# Mutating a nanobody against D,D-heptose 1,7-bisphosphate phosphatase

The target was D,D-heptose 1,7-bisphosphate phosphatase from Rhizobiaceae. The binding site covered a strand and its flanking loop, neighbouring helices and the N-terminal segment. The binder was a nanobody of 118 residues. All structures and binding effects described here were computed, and none was measured.

Target sequence: MNLHRVTSSKFETPQKVIFLDRDGTIIVDKNYLSRPEDVELEIGCVEGLTKFSKAGYLLIGVTNQSGVGRGFFGLADVDQCNNRVESLLSPHGIYVSAWYICPHRPEEDCNCRKPRSGLVEQAEAIVSIDYSRSFVIGDKDADVMLGRNCGMESILVLSGAGRLHLEWAREHGYMTAATLDDAADLILSSPGI

Starting nanobody: QVKLEESGGGLVQAGGSLRLSCAASGRTSSIHYMGWFRQTPGKERELVAAIFLNVGRTHYADSVKGRFTISRDNAKSTVYLQMNSLKPEDTAVYYCAAVSSYSPGFYWGPGTQVTVSS

Modelled complex:
Amino acid sequence: MNLHRVTSSKFETPQKVIFLDRDGTIIVDKNYLSRPEDVELEIGCVEGLTKFSKAGYLLIGVTNQSGVGRGFFGLADVDQCNNRVESLLSPHGIYVSAWYICPHRPEEDCNCRKPRSGLVEQAEAIVSIDYSRSFVIGDKDADVMLGRNCGMESILVLSGAGRLHLEWAREHGYMTAATLDDAADLILSSPGI
Amino acid sequence: QVKLEESGGGLVQAGGSLRLSCAASGRTSSIHYMGWFRQTPGKERELVAAIFLNVGRTHYADSVKGRFTISRDNAKSTVYLQMNSLKPEDTAVYYCAAVSSYSPGFYWGPGTQVTVSS
Repeated sequence: MNLHRVTSSKFETPQKVIFLDRDGTIIVDKNYLSRPEDVELEIGCVEGLTKFSKAGYLLIGVTNQSGVGRGFFGLADVDQCNNRVESLLSPHGIYVSAWYICPHRPEEDCNCRKPRSGLVEQAEAIVSIDYSRSFVIGDKDADVMLGRNCGMESILVLSGAGRLHLEWAREHGYMTAATLDDAADLILSSPGI
Repeated sequence: QVKLEESGGGLVQAGGSLRLSCAASGRTSSIHYMGWFRQTPGKERELVAAIFLNVGRTHYADSVKGRFTISRDNAKSTVYLQMNSLKPEDTAVYYCAAVSSYSPGFYWGPGTQVTVSS
């Protein structure tokens, strides 16, 4: 293994970050999506991400891709789908700066499958995160809990699987929004941003 | 696996210039971030310059701003560090680093020596 522990300072200025789930949030959830031609942006995605970009947020993708660990597709398929997402977003001036991906089955008990914090910890290797001004946005309880486990606010979007978690979110007082566009309005209208 | 290989180091007089290159090979499609760190004996590696490969956003240590420029050639999986107005304080081993979407930490090159004489 040629990896070394980093012993020098990362970027000094803390960054406000939007950590984004992919399936059901940026793109339409298509259950074990593996072909780039099947990638389709979610309603409100471009509008919401444009607002975050203009407000100076760093956009980072964090996604569980258990299809890799299950043997349904490979890492190259995940990369190609994410490249397709970038090709659909870039004409709008939107860039996801980094993707962090958990390829494991749930049974593997890894540190990186959301809601565990491993994907956010990987981002910390290159970015000083301003947790008080950063958010996790996704369509599942795992996304909301990732934010809480890392000391960030979360928003459950109601696209994808989001409606399955809506009552749970309401019972716990977690923030919800119909789309990424609505999530951006919620975040950017809040005092202290 | 990702392998990084630096080139372009050497000896230069103060005020001079050097251009470092770092070529990535292997599973480069998963690399989203590359940069340069430097290390002097007895000190930790410090960030010099970095770039997010997709968006092209760059970051520089304060000590090199205005003198060093990082750039990329995504088709060649290569990043460059143009170092101008070199000072003796820039003398160090320069390491290329990369970050993957699938694993924690940095991939490192073997390093290249830059020596700036007075």

Residues are numbered sequentially along each chain, without an antibody numbering scheme. In the starting model, CDR1 lay by the target's D79 and Y100, CDR2 by its F11 and E86, and CDR3 by its L75 and I101. This design served as the first best design so far.

## P104Y and Y107W

Were the binder to take on P104Y and Y107W in CDR3, the predicted result would be a large loss of binding. P104 had rested against the target's Q122, whereas Y107 had no stable partner. The variant could not be placed reliably on the target. Replacing proline may have loosened the loop, although both mutations also added bulk. Neither was kept.

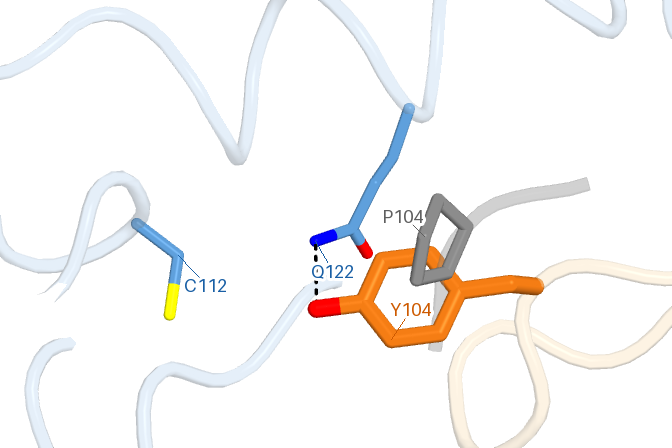
P104Y near target C112 and Q122, with the old side chain gray, the new one orange and target residues blue. The close-ups each come from a single predicted structure, whose polar contacts are dashed; only those that persist from model to model count as bonds in the text.

## R57L and Y102I

The variant with R57L in CDR2 and Y102I in CDR3 was expected to bind less tightly than the best design so far. R57 had hydrogen-bonded to the target's Q15, which leucine only grazed. Y102 had lain against target L75, D79 and I101, hydrogen-bonding to D79 and the L75 backbone; isoleucine retained only contact with L75. The salt bridge from binder R27 to D79 also disappeared. Small gains elsewhere apparently did not compensate, and the pair was dropped.

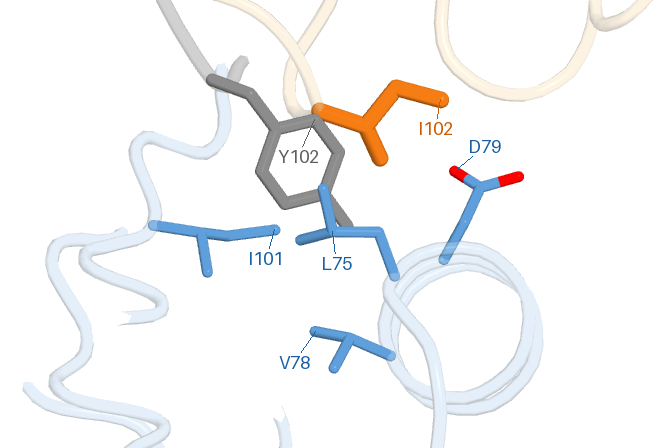
Y102I beside target L75, V78, D79 and I101.

## R27K and Y102W

R27K and Y102W, when compared with the best design so far, produced much looser predicted binding. Both original residues had engaged the target's L75 and D79. Lysine preserves the charge in CDR1 but is shorter than arginine, while tryptophan is wider than tyrosine and lacks its hydroxyl. No dependable complex emerged to show which difference mattered.

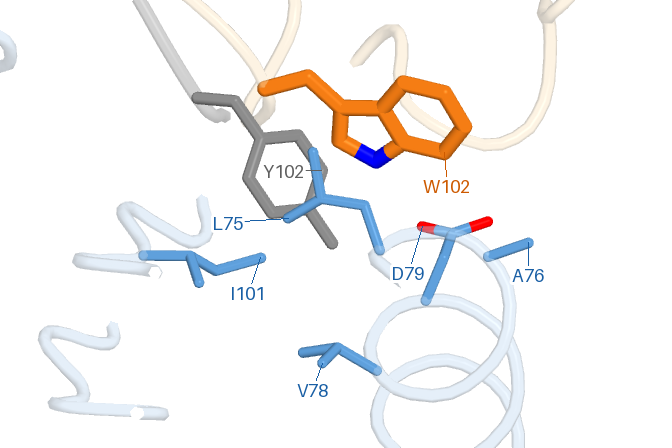
Y102W beside target L75, A76, D79 and I101.

## F52M and Y102D

In terms of predicted binding, F52M and Y102D made the binder far inferior to the best design so far. F52 in CDR2 had sat against target F11, S97 and I126, and methionine replaced its rigid ring with a flexible chain. The variant's placement was uncertain, but aspartate at 102 would plausibly be repelled by the target's D79.

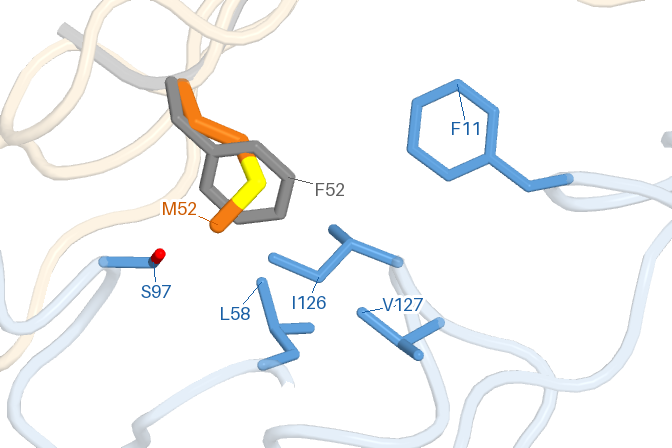
F52M, overlaid on the earlier pose, near target F11, S97 and I126.

## S30K, H32W and R57S

Our calculations indicated that S30K, H32W and R57S strongly disfavored complex formation. In CDR1, S30 had only brushed the target's D79, while H32 had lain against its A98 and Y100. Tryptophan may have been too large there, and serine at 57 was probably too short to reach target Q15. Without a credible binding geometry, these effects could not be separated.

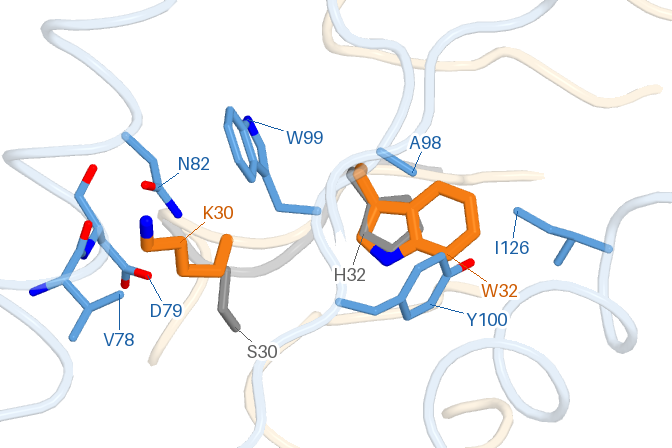
H32W and S30K, overlaid on the earlier pose, near target D79, A98 and Y100.

## N54D, P104A and G105T

With N54D, P104A and G105T, the binder would be expected to lose much of its binding, and the models settled on no clear arrangement. N54 in CDR2 had hydrogen-bonded to the target's E86 and V96 backbone, so aspartate would put one acid beside another. The other mutations could have reshaped CDR3, where P104 had met target Q122 and G105 had no regular partner.

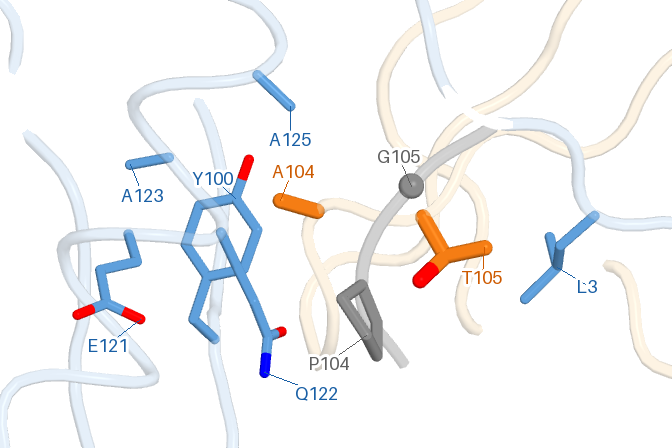
P104A and G105T, overlaid on the earlier pose, near target Y100, E121 and Q122.

## N54G and V99K

The N54G and V99K variant was predicted to bind far less tightly than the best design so far, and its orientation was unresolved. Glycine removed the side chain that had reached the target's E86. V99 in CDR3 had skimmed target Y100 and I126, a largely nonpolar surface that may accommodate lysine's charge poorly.

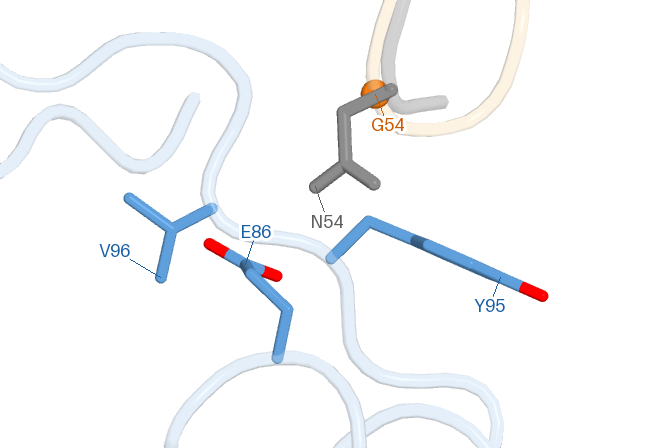
N54G, overlaid on the earlier pose, near target E86, Y95 and V96.

## Y33V and N54R

Compared with the best design so far, Y33V and N54R gave much weaker computed binding. Y33 in CDR1 had leaned on the target's I126, which the shorter valine might not reach. Arginine at 54 gave up asparagine's compact amide but offered a charge complementary to target E86. The complex was too uncertain for either mutation to be judged alone.

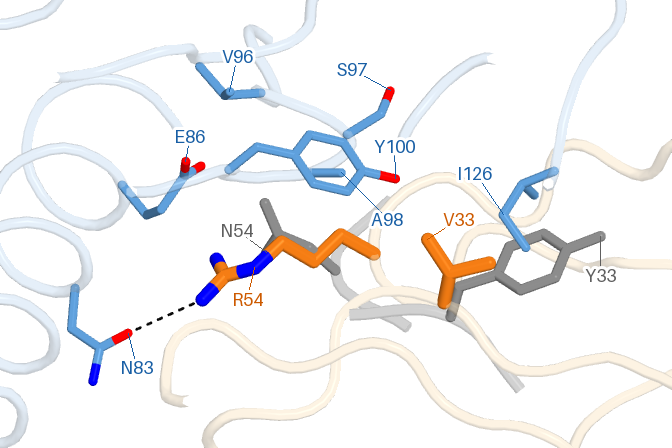
N54R and Y33V near target E86, V96, Y100 and I126.

## S100A and S101R

As modelled, S100A and S101R in CDR3 left the binder far inferior to the best design so far, with no trustworthy placement. S100 had made only glancing contact with the target's Y100. Binder S101, however, had hydrogen-bonded to the backbone of target W99 and I101. So close an approach to the strand may leave little room for arginine.

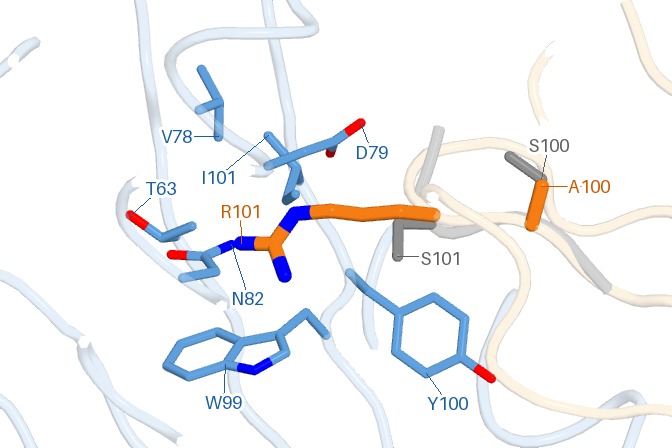
S101R and S100A, overlaid on the earlier pose, near target W99, Y100 and I101.

## S29R, F52L and S101D

The calculations indicated that S29R, F52L and S101D together strongly disfavored the complex, whose geometry remained undefined. S29R removed the CDR1 hydroxyl that had bonded to target D79, and F52L reduced the side chain facing target F11 and I126. S101D brought a negative charge up to the target's strand, where shedding its water could be costly. The starting design remained the best so far.

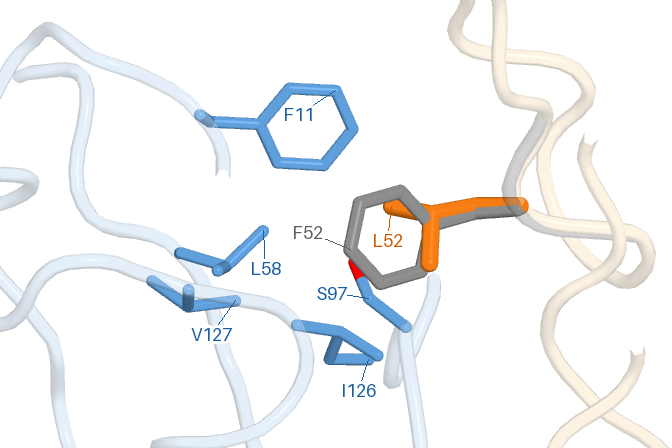
F52L, overlaid on the earlier pose, near target F11, L58 and I126.

## Y33F, F52L and Y102I

Were the binder to adopt Y33F, F52L and Y102I, the predicted result would be improved binding. F33 retained contact with the target's I126 without a hydroxyl. L52 stayed against target F11 and exchanged S97 and I126 for L58 and V127, nonpolar partners well suited to leucine. I102 lay against target D79 but lacked tyrosine's hydrogen bonds.

Binder N54 lost its bond to target E86 and gained one to the S97 backbone, while binder R27 lost its salt bridge. A better hydrophobic fit may have outweighed the polar losses, though no single mutation could be credited. All three were carried forward.

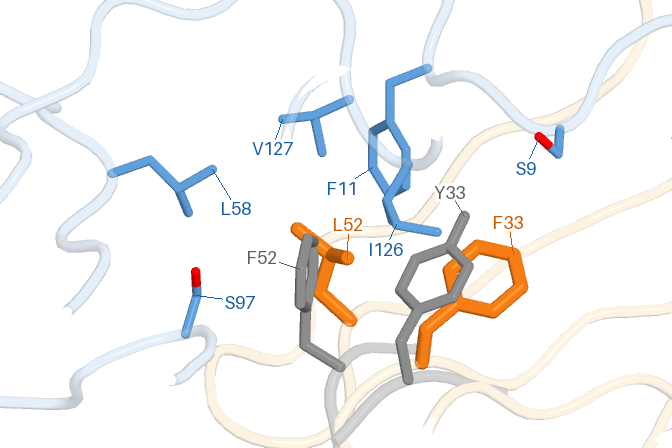
F52L and Y33F near target F11, L58, I126 and V127.

## S30Q and T58V

The S30Q and T58V variant was expected to bind much less tightly than the new best design so far. Glutamine made fuller contact with the target's D79 than serine had, and valine at 58 in CDR2 stayed at the fringe of target F11, as threonine had. These contacts did not explain the loss, and both mutations were discarded.

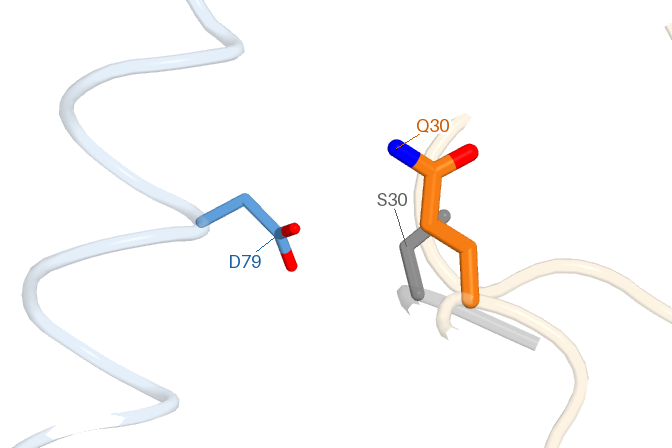
S30Q beside target D79.

## A50R and N54Q

A50R and N54Q in CDR2, relative to the best design so far, produced far looser predicted binding and no well-defined complex. A50 had sat against the target's F11, where a long, charged residue might not fit. Glutamine lengthened position 54 by one carbon, possibly disturbing asparagine's hydrogen bonds to the backbone of target V96 and S97.

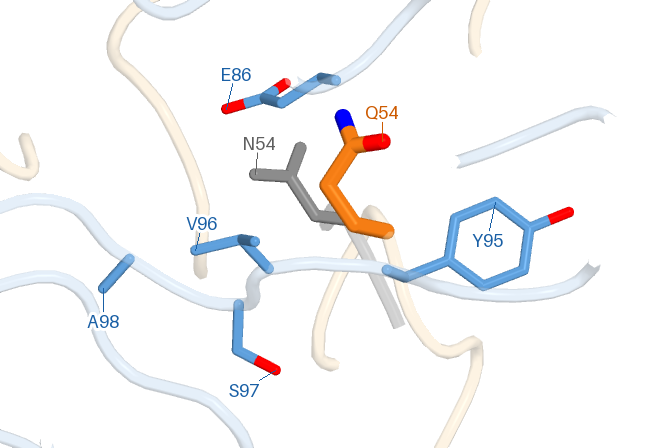
N54Q near target E86, V96 and S97.

## H32F and R57L

In terms of predicted binding, H32F and R57L made the binder superior to the best design so far. H32 had by now been touching only the target's A98; phenylalanine reached Y100 as well. R57 had hydrogen-bonded to target Q15 and the G56 backbone and touched L58, whereas leucine settled against F11 and Q15. Binder L52 lost contact with target V127, and binder N54 with S97.

Covering the target's aromatic rings with nonpolar side chains may have supplied the gain. R57L had earlier belonged to a weaker variant, so its value may depend on the accompanying residues. Both mutations were retained.

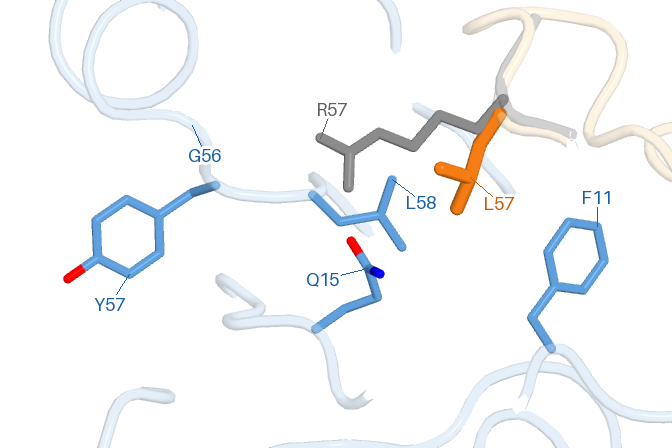
R57L near target F11, Q15, G56 and L58.

## F33L, H59K and S101M

Our calculations indicated that F33L, H59K and S101M strongly disfavored association, leaving the binder's position in doubt. F33 had spanned the target's F11 and I126, H59 in CDR2 had met its F11 and E12, and S101 had adjoined its W99. Losing both rings beside F11 could have been costly, even though lysine might attract E12, and methionine may have crowded the strand.

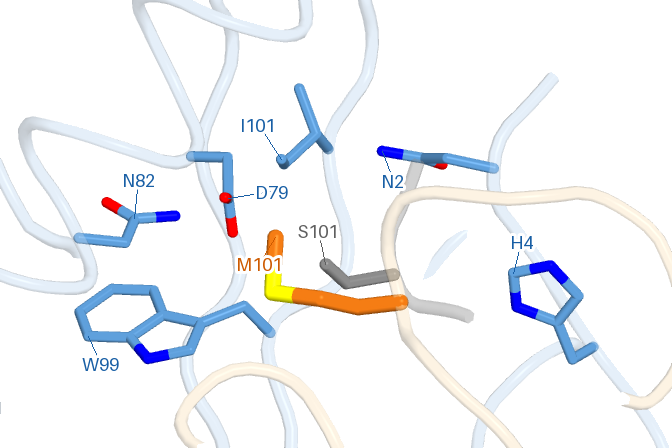
S101M near target D79, W99 and I101.

## R27K and F33V

If the binder carried R27K and F33V, the predicted result would be a severe loss of binding. R27 had at this stage rested against the target's A76, and F33 against its F11 and I126. No convincing complex formed. The result suggested that position 33 needed a ring, although R27K had also appeared in an earlier, much weaker variant.

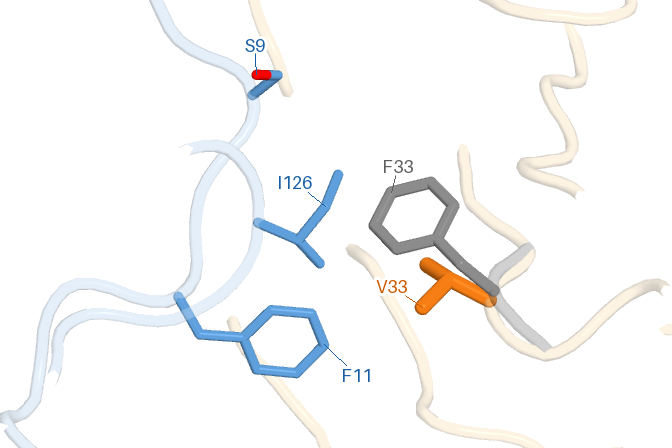
F33V, overlaid on the earlier pose, near target S9, F11 and I126.

## F32L and A50K

The F32L and A50K variant was computed to bind far less tightly than the best design so far and could not be positioned with certainty. Leucine removed the flat ring that had covered target A98 and Y100. Lysine, like arginine before it, replaced the small alanine beside target F11 with a long cation. Either change could have been responsible.

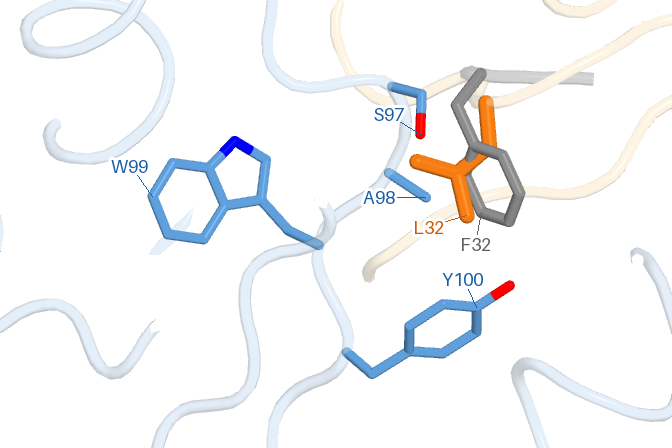
F32L, overlaid on the earlier pose, near target A98, W99 and Y100.

## N54R and V99L

N54R and V99L, when compared with the best design so far, produced tighter predicted binding. Arginine gave up asparagine's hydrogen bond to the target's V96 backbone and lay against E86, an electrostatically suitable neighbour, although no salt bridge was seen. Leucine made full contact with target I126, which valine had only brushed, and binder V55 regained contact with target Y95.

Both mutations were kept. The earlier result with N54R may therefore have reflected its partner, Y33V, or the different background.

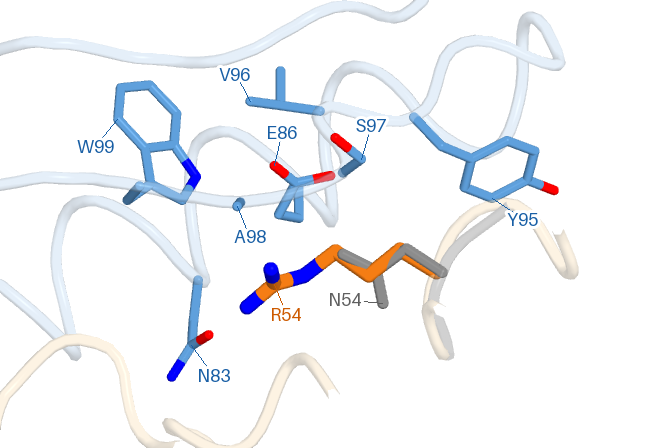
N54R near target N83, E86, Y95 and V96.

## The resulting design

The best design overall carried H32F, Y33F, F52L, N54R, R57L, V99L and Y102I. It was predicted to bind far better than the starting nanobody, through a confidently modelled interface.

Final nanobody: QVKLEESGGGLVQAGGSLRLSCAASGRTSSIFFMGWFRQTPGKERELVAAILLRVGLTHYADSVKGRFTISRDNAKSTVYLQMNSLKPEDTAVYYCAALSSISPGFYWGPGTQVTVSS

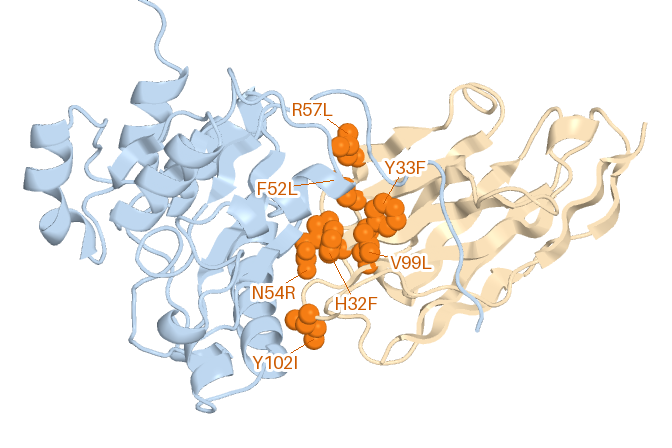
The final complex, with the target pale blue, the binder pale orange and side chains that differ from the start as orange spheres.

## What the target wants from a binder

The predictions favored a largely nonpolar centre. The target's F11 was surrounded by binder F33, A50, L52, L57 and H59, its I126 met F33 and L99, and its A98 and Y100 met F32. Phenylalanine suited positions 32 and 33, leucine suited 52, 57 and 99, and small residues suited 50 and 101. Isoleucine served at 102, against target L75 and D79.

At the acidic edge, the models favored positive or hydrogen-bonding side chains: binder R27 formed a salt bridge with D79, S29 bonded to D79 and N83, and R54 lay by E86. The unchanged framework, notably E44 and R45, held the target's N-terminal segment.

The predictions argued against long cations at binder positions 50 and 99, aliphatic residues at 32 and 33, larger side chains at 101, and acids at 54 and 102. Because every variant combined mutations, these preferences are inferences, and they appeared to depend on the surrounding sequence.